# Side-chain swaps in a minibinder against a plasmid stabilization protein

The target is a plasmid stabilization system protein from Euryarchaeota.

Target sequence: MTWEIILTPGAERDLKNLPKADGKRIVDELTGLANEPYPRSCVKKLKGHKSMPLYSYRVGQYRIIMTIEDNVMVLFIIEIGGRGKIYRKY

Starting binder sequence: SIDEAVELMEEYFPSPEEAAKLARKVLREVADPKDAEELGKLLEKASGSFEGIREALEEIKERLMKKSRSLWIRFILTLKFEIIHENQ

A model of the two together, with the target as the first chain:
């Protein structure tokens, strides 16, 4: 059972702006998360709107903000950033 | 879903014209330039009412899903997130 990774345009820009090694590590970690049968157990739920709950996933100094869309089996990547920036924003 | 997006638009925007502007912005970021221009015109013409926007979004869904399911999902989820984010 495999989830699909879909990035917002903003998250795609975030990823492309990272150092190459960091971007590869994040892609590898997200790929592993997408192969988990229960990705929810691997992420931290953030406070948010009821209609679009947000989750955080840690990769080293980076945080990846996402939604988890069960009915379409999509991990929807909203933003990728350093923990300080993400903490202030989310 | 489209109904959820329109409900969010009605809740968070003072007018359907402003909601349509956001939807056109997202469309330009997600779809190729030709589709974004063509489908954006549907939103512009429909921007007089939220029901008109709902109808335009149904046509946009049909058009984008012909290219790929993922393209439609990226569009509608990005739109819902931007509605919430722009008003938080």
């Amino acid at each position: 059972m495999t989830w699909e990774i879909i990035l917002t345009p903003g998250a795609e820009r975030d990823l492309k702006n990272l150092p190459k090694a960091d971007g590869k590590r994040i892609v590898d970690e997200l790929t592993g998360l997408a192969n988990e049968p229960y990705p929810r157990s691997c992420v931290k739920k953030l406070k948010g709107h009821k209609s679009m709950p947000l989750y955080s996933y840690r990769v080293g100094q980076y945080r990846i903000i996402m939604t988890i869309e069960d009915n379409v089996m999509v991990l929807f990547i909203i933003e990728i950033g350093g923990r300080g920036k993400i903490y202030r924003k989310y | 879903s489209i109904d959820e997006a329109v409900e969010l638009m009605e809740e968070y925007f003072p007018s359907p014209e402003e909601a349509a502007k956001l939807a056109r912005k997202v469309l330009r970021e997600v779809a190729d330039p030709k589709d974004a221009e063509e489908l954006g015109k549907l939103l512009e013409k429909a921007s007089g009412s939220f029901e008109g926007i709902r109808e335009a979004l149904e046509e946009i869904k049909e058009r984008l899903m012909k290219k790929s399911r993922s393209l439609w999902i990226r569009f509608i989820l990005t739109l819902k997130f931007e509605i919430i984010h722009e008003n938080q």

All structures and outcomes here come from computation, not from measurement.

## Thr78Val

The starting binder is our template, the best design so far, on which each mutant is built and against which it is ranked. Its Thr78, in helix 5, only grazes target Thr8, Pro9 and Phe76. What happens when a methyl replaces its hydroxyl?

Prediction: The mutant ranks lower, and the template stays. No reliable bound structure emerges, and the faint original contacts do not explain the drop.

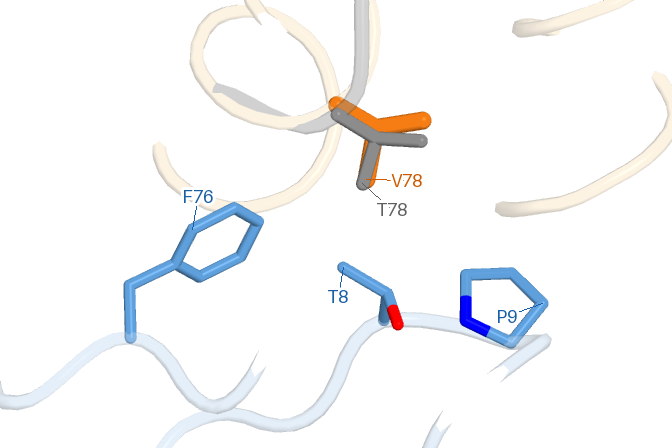
Thr78Val beside target Thr8, Pro9 and Phe76, with the old side chain in gray, the new one in orange and target residues in blue. Throughout, dashed lines are the polar contacts of just the one model drawn; some don't hold up in repeat predictions, and the text doesn't count them.

## Lys80Phe/Ile84Leu

Further along helix 5, Lys80 rests on target Met52, and Ile84 on target His49 and Met52. Would this patch prefer an aromatic ring and a differently branched chain?

Prediction: The pair ranks lower. Its placement on the target is uncertain, and neither swap can be blamed alone.

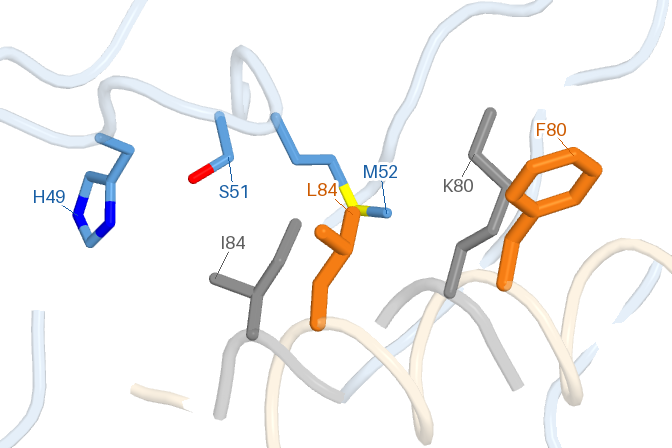
Lys80Phe/Ile84Leu with target His49, Ser51 and Met52.

## Glu59Lys

Binder Glu59 sits in helix 4 and makes no lasting contact with the target. Does reversing its charge matter?

Prediction: The rank is essentially unchanged, so the template keeps glutamate. Lysine finds no steady partner either, which probably explains the indifference.

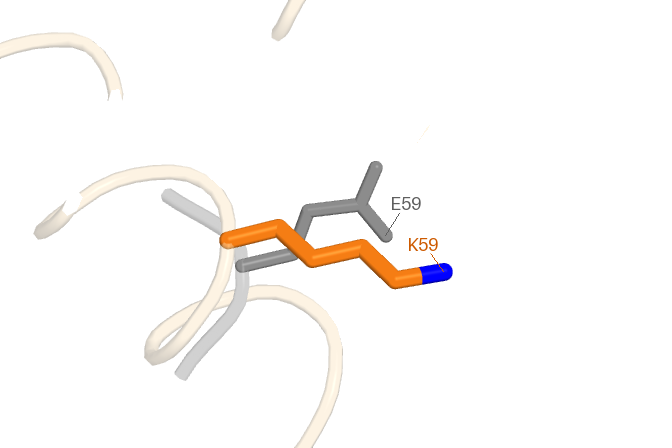
Glu59Lys, with no target residue near enough to draw.

## Arg69Ile/Leu77Ile

In helix 5, Arg69 hydrogen-bonds to the backbone of target Val72, while Leu77 lies against target Glu69 and Phe76. Can isoleucine serve in both places?

Prediction: This mutant ranks lower, with no dependable binding geometry. Isoleucine's side chain cannot hydrogen-bond, and it branches closer to the backbone than leucine's. Either difference might matter.

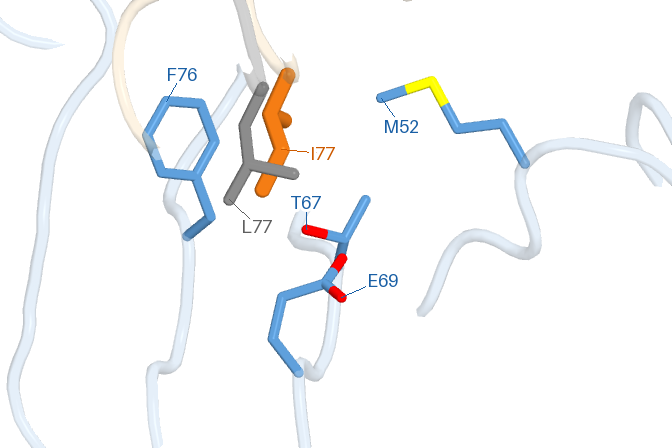
Leu77Ile among target Met52, Thr67, Glu69 and Phe76.

## Arg74Met/Leu77Ser

Arg74, also in helix 5, lies across target Ile6 and Pro9, hydrogen-bonds to the Leu7 backbone and forms a salt bridge with Glu12. What if it becomes methionine, while serine replaces Leu77 against target Glu69 and Phe76?

Prediction: The result ranks lower, and its structure is too uncertain to read. Methionine lacks arginine's charge and serine offers little nonpolar surface, so both swaps are plausible causes.

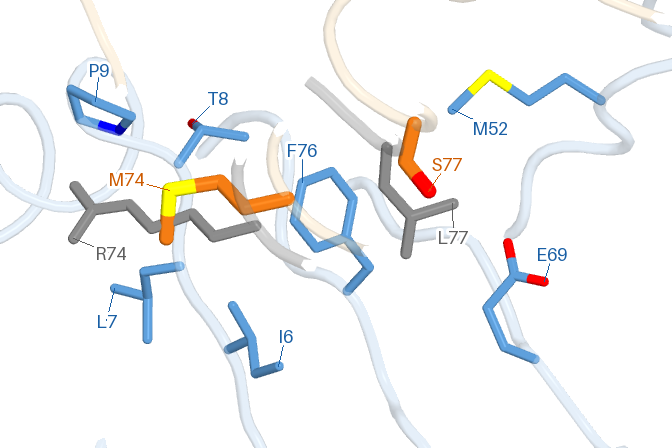
Arg74Met/Leu77Ser with target Ile6, Leu7, Thr8, Pro9, Met52, Glu69 and Phe76.

## His85Tyr

Near the end of helix 5, His85 just brushes target Lys89. How does a larger ring carrying a hydroxyl fare?

Prediction: It ranks far higher, and this mutant becomes the template. Tyr85 settles against target His49, Met52 and Leu54 and hydrogen-bonds to the backbones of His49 and Met52. A nearly idle position now engages a target loop, which likely explains the gain, though the shares of ring and hydroxyl are not separated.

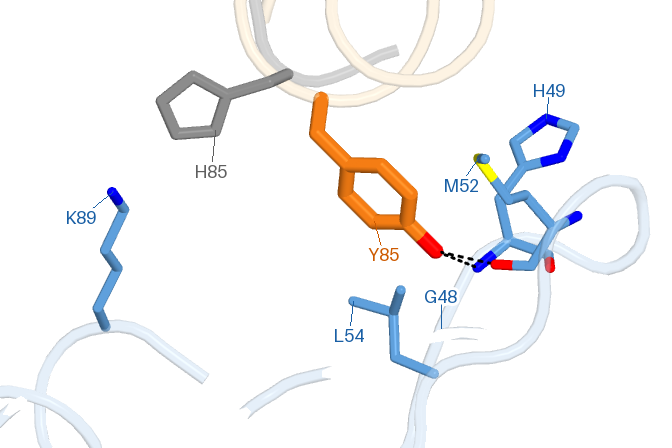
His85Tyr beside target Gly48, His49, Met52, Leu54 and Lys89.

## Leu77Phe/Ile84His

In the new template, Leu77 still meets target Glu69 and Phe76, and Ile84 touches target His49, Ser51 and Met52. What do rings do at these two positions?

Prediction: The mutant ranks far lower. Phe77 adds contact with target Val72, and His84 hydrogen-bonds to target Ser51 but leaves His49. Binder Tyr12 and Tyr85 also lose their hydrogen bonds to His49, so disruption around that loop may outweigh the additions.

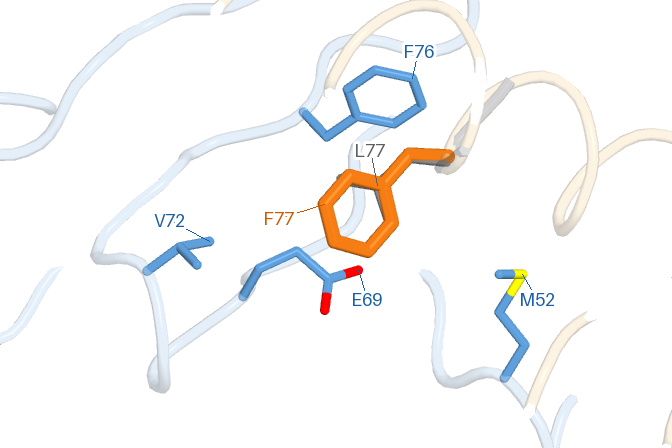
Leu77Phe with target Met52, Glu69, Val72 and Phe76.

## Arg74Phe/Leu77Trp

Binder Arg74 ties together target Ile6, Leu7, Pro9 and Glu12, and Leu77 covers target Glu69 and Phe76. How do two large aromatics compare?

Prediction: They rank lower. Trp77 reaches further, adding target Thr8 and Ile78 and a hydrogen bond to Thr67. Phe74 touches target Ile6 and Phe76 but has none of arginine's polar bonds. Binder Glu29 and Val30 also leave target Pro9, and binder Ser70 loses its bond to target Glu4. The added packing apparently does not repay these losses.

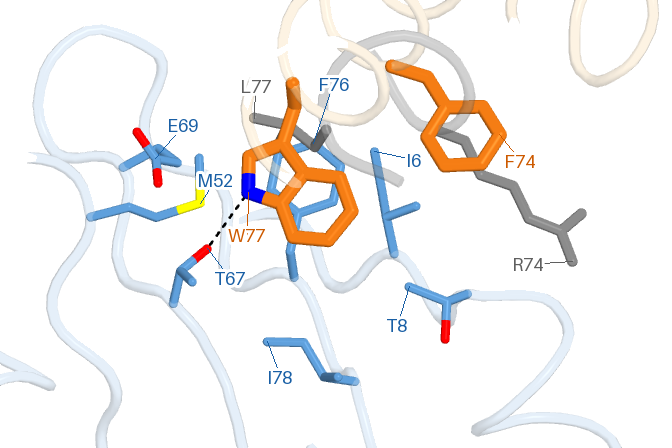
Arg74Phe/Leu77Trp among target Ile6, Thr8, Met52, Thr67, Glu69, Phe76 and Ile78.

## Arg74Tyr/Tyr85Phe

Suppose tyrosine replaces Arg74, the partner of target Glu12 and the Leu7 backbone. Tyr85, bonded to the backbones of target His49 and Met52, also sheds its hydroxyl. Where does this mutant land?

Prediction: It ranks far lower than the template. Tyr74 keeps target Ile6 and Pro9, and Phe85 lies against target Gly48, His49, Met52 and Leu54, but both positions lose their polar bonds. Binder Val30 and Thr78 slip off Pro9 as well. This pair alone cannot tell us which loss matters.

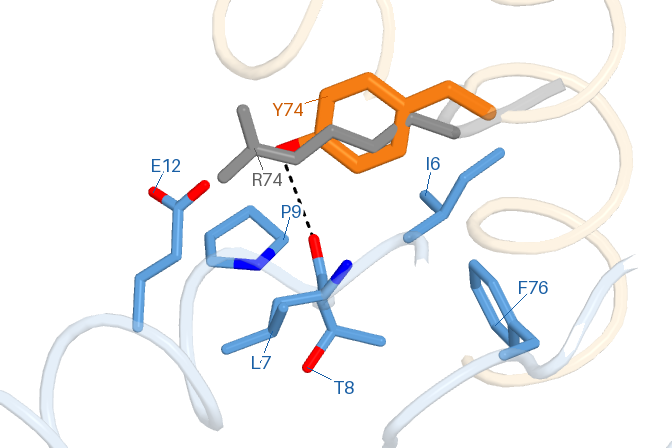
Arg74Tyr with target Ile6, Leu7, Thr8, Pro9, Glu12 and Phe76.

## Tyr85Phe/Glu86Val

Again Tyr85 gives up the hydroxyl that bonds to the target loop. This time its neighbor Glu86, which only skims target Lys89, becomes valine. What should we expect?

Prediction: The mutant ranks higher, and both swaps enter the template. Phe85 contacts target Gly48, His49, Met52 and Leu54, Val86 has no steady partner, and binder Ile84 lets go of Met52. Neither swap can claim the gain alone. Still, the hydroxyl looks dispensable, which points to Arg74Tyr as the likelier trouble in the previous mutant.

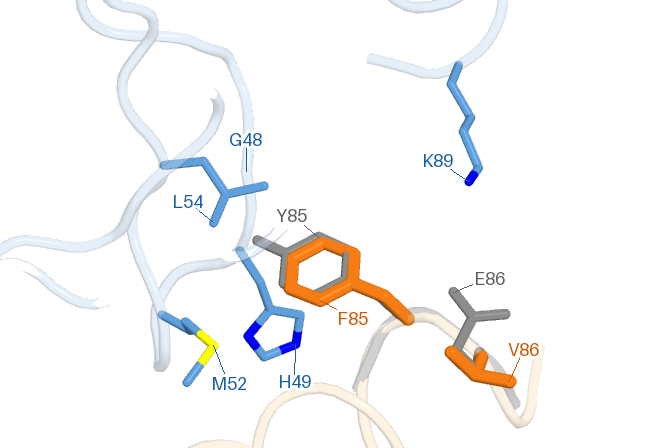
Tyr85Phe/Glu86Val beside target Gly48, His49, Met52, Leu54 and Lys89.

## Ile73Asn/Phe85Leu

Ile73, in helix 5, sits on target Ile6, Val72 and Val74, while Phe85 covers target Gly48, His49, Met52 and Leu54. What follows if the first turns polar and the second aliphatic?

Prediction: A far lower rank follows. Asn73 hardly reaches its three neighbors, and Leu85 holds no steady contact. Binder Tyr12 and Ile84 lose target His49, although Ile84 regains Met52 as binder Lys80 leaves it. Two hydrophobic anchors probably weaken at once, with an amide poorly matched to one patch and leucine too small for the other.

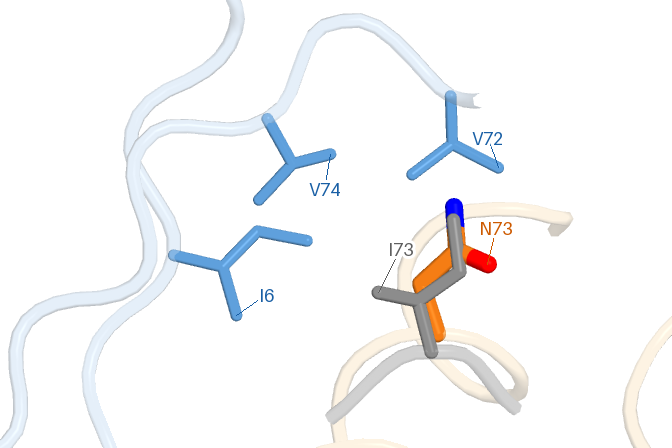
Ile73Asn facing target Ile6, Val72 and Val74.

## Tyr12Phe/Arg24Glu

Tyr12, in helix 1, hydrogen-bonds to target His49, and Arg24, in helix 2, has no regular target partner. What comes of removing the hydroxyl and reversing the charge?

Prediction: The mutant ranks about level with the template and is not carried forward. Phe12 only grazes His49, and Glu24 stays out of the interface. The lost hydrogen bond seems to contribute little.

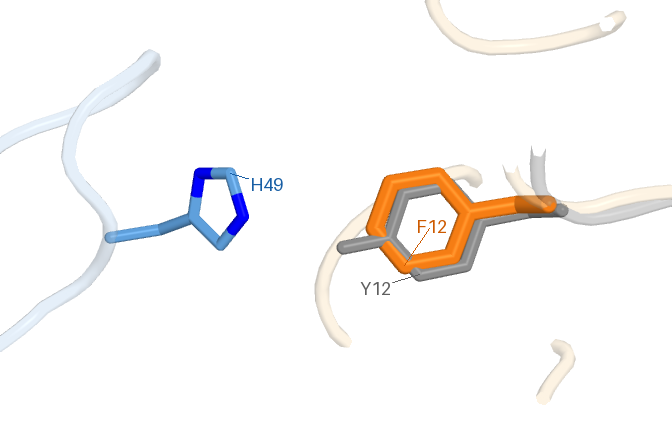
Tyr12Phe next to target His49.

## Glu4Gly/Phe81Leu

The binder's own Glu4, in helix 1, lightly touches target Ser51. Phe81, in helix 5, presses on target Met52 and Ile78. How does the design respond when both shrink?

Prediction: It ranks far lower. Leu81 keeps both partners, and Gly4 has none. Binder Lys80 leaves target Met52 and binder Ile84 leaves target Ser51, although binder Arg69 gains bonds to target Glu4 and Val72. Leucine may fill the space less well, or glycine may destabilize helix 1.

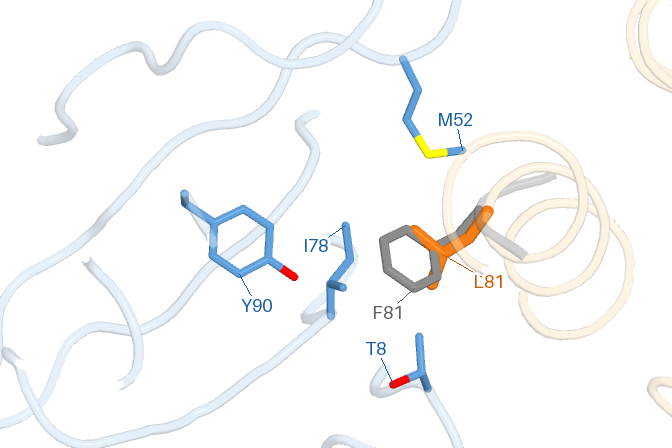
Phe81Leu among target Thr8, Met52, Ile78 and Tyr90.

## Ile73Leu/Arg74Tyr

Binder Ile73 spans target Ile6, Val72 and Val74, and Arg74 holds its salt bridge to target Glu12. Can leucine and tyrosine take over these jobs?

Prediction: Together they rank far lower. Leu73 retains only Val72. Tyr74 runs along target Ile6 through Pro9 and hydrogen-bonds to Glu12, but the salt bridge and the bond to the Leu7 backbone are gone. These losses likely count for more than the salt bridge that binder Arg69 gains with target Glu4.

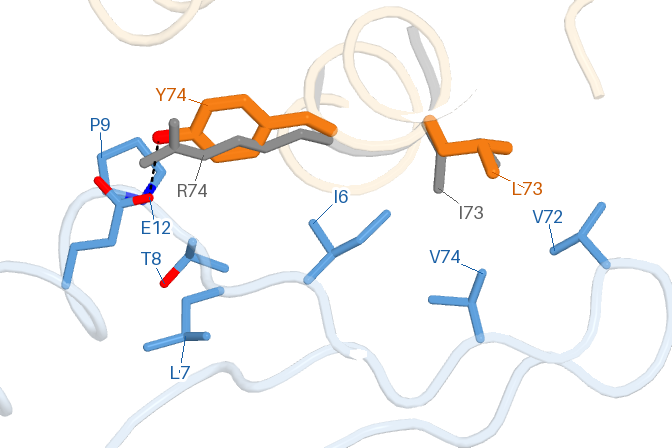
Ile73Leu/Arg74Tyr with target Ile6, Leu7, Thr8, Pro9, Glu12, Val72 and Val74.

## Ser1Met/Ser70Arg

Ser1, at the binder's N-terminus, has no stable target contact. Ser70, early in helix 5, hydrogen-bonds to target Glu4. What do longer side chains bring?

Prediction: This mutant ranks higher and becomes the template. Arg70 forms a salt bridge with target Glu4, hydrogen-bonds to the Ile5 backbone and rests on Ile6. Binder Arg69 gains bonds to target Glu4 and the Val72 backbone, and binder Lys80 to the backbone of target Ser51. Met1 remains unengaged, so Arg70 is the likelier contributor, though it is not tested alone.

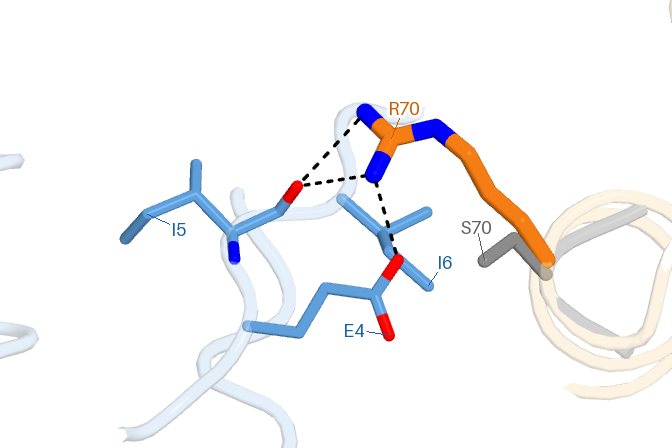
Ser70Arg alongside target Glu4, Ile5 and Ile6.

## Leu77Ala

Binder Leu77, against target Glu69 and Phe76, has so far changed only alongside other swaps. What happens when it alone is trimmed to a methyl group?

Prediction: Alanine ranks far lower. It still touches Phe76 but loses Glu69, and binder Lys80 and Ile84 both lose target Ser51. Leucine's bulk probably helps seat the middle of the helix.

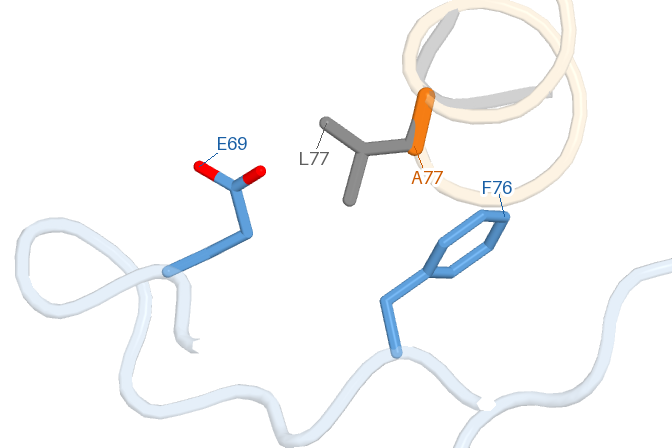
Leu77Ala opposite target Glu69 and Phe76.

## Leu77Lys

Of the two target residues that Leu77 touches, Phe76 is aromatic and Glu69 is acidic. Would a long, positively charged side chain suit them?

Prediction: Lysine ranks lower, so leucine stays. Lys77 keeps both contacts and adds a salt bridge with Glu69, while binder Ile84 loses target Ser51. The bridge may not repay the cost of drawing a charge partly out of water.

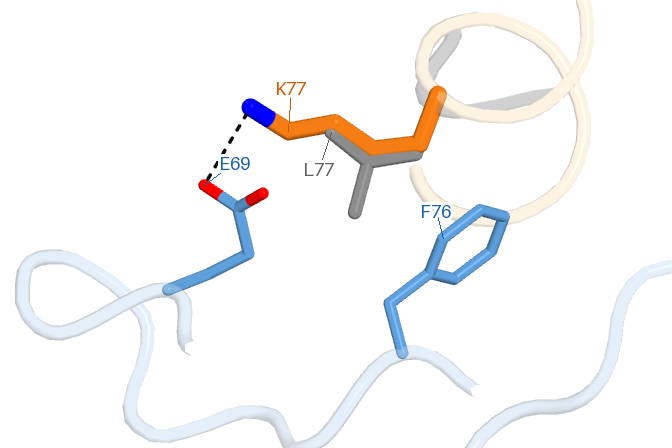
Leu77Lys beside target Glu69 and Phe76.

## What does this target want from a binder?

The best design overall carries Ser1Met/Ser70Arg/His85Phe/Glu86Val. It ranks far higher than the start, and its interface is predicted with confidence.

Final binder sequence: MIDEAVELMEEYFPSPEEAAKLARKVLREVADPKDAEELGKLLEKASGSFEGIREALEEIKERLMKKSRRLWIRFILTLKFEIIFVNQ

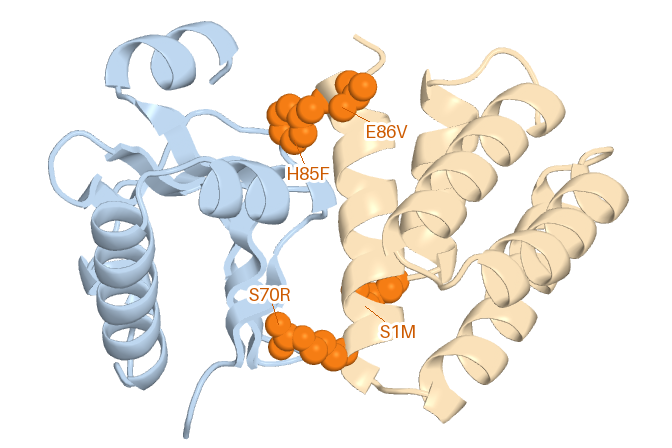
The whole final complex, with the target in pale blue, the binder in pale orange and side chains that differ from the start as orange spheres.

The predictions favor an interface carried by helix 5. At its beginning, they favor arginines that combine charge pairing with backbone hydrogen bonds: Arg69 and Arg70 toward target Glu4, and Arg74 toward target Glu12. Every mutant lacking Arg74 ranks lower, although each carries a second swap.

Through the middle, they favor well-fitted hydrophobic side chains: Ile73 on target Ile6, Val72 and Val74, Leu77 on target Glu69 and Phe76, and Phe81 on target Met52 and Ile78. Of these, only Leu77 is supported by single swaps. At the far end, they favor keeping Ile84 and placing phenylalanine or tyrosine at position 85, against target His49, Met52 and Leu54.

The predictions disfavor a tiny or charged residue at binder position 77, valine in place of Thr78, and trading Arg74's polar bonds for more packing. They are largely indifferent to the swaps tried at binder positions 12, 24 and 59. Throughout, a new hydrogen bond or salt bridge is not enough to improve predicted binding, and it has to be weighed against the fit that is given up.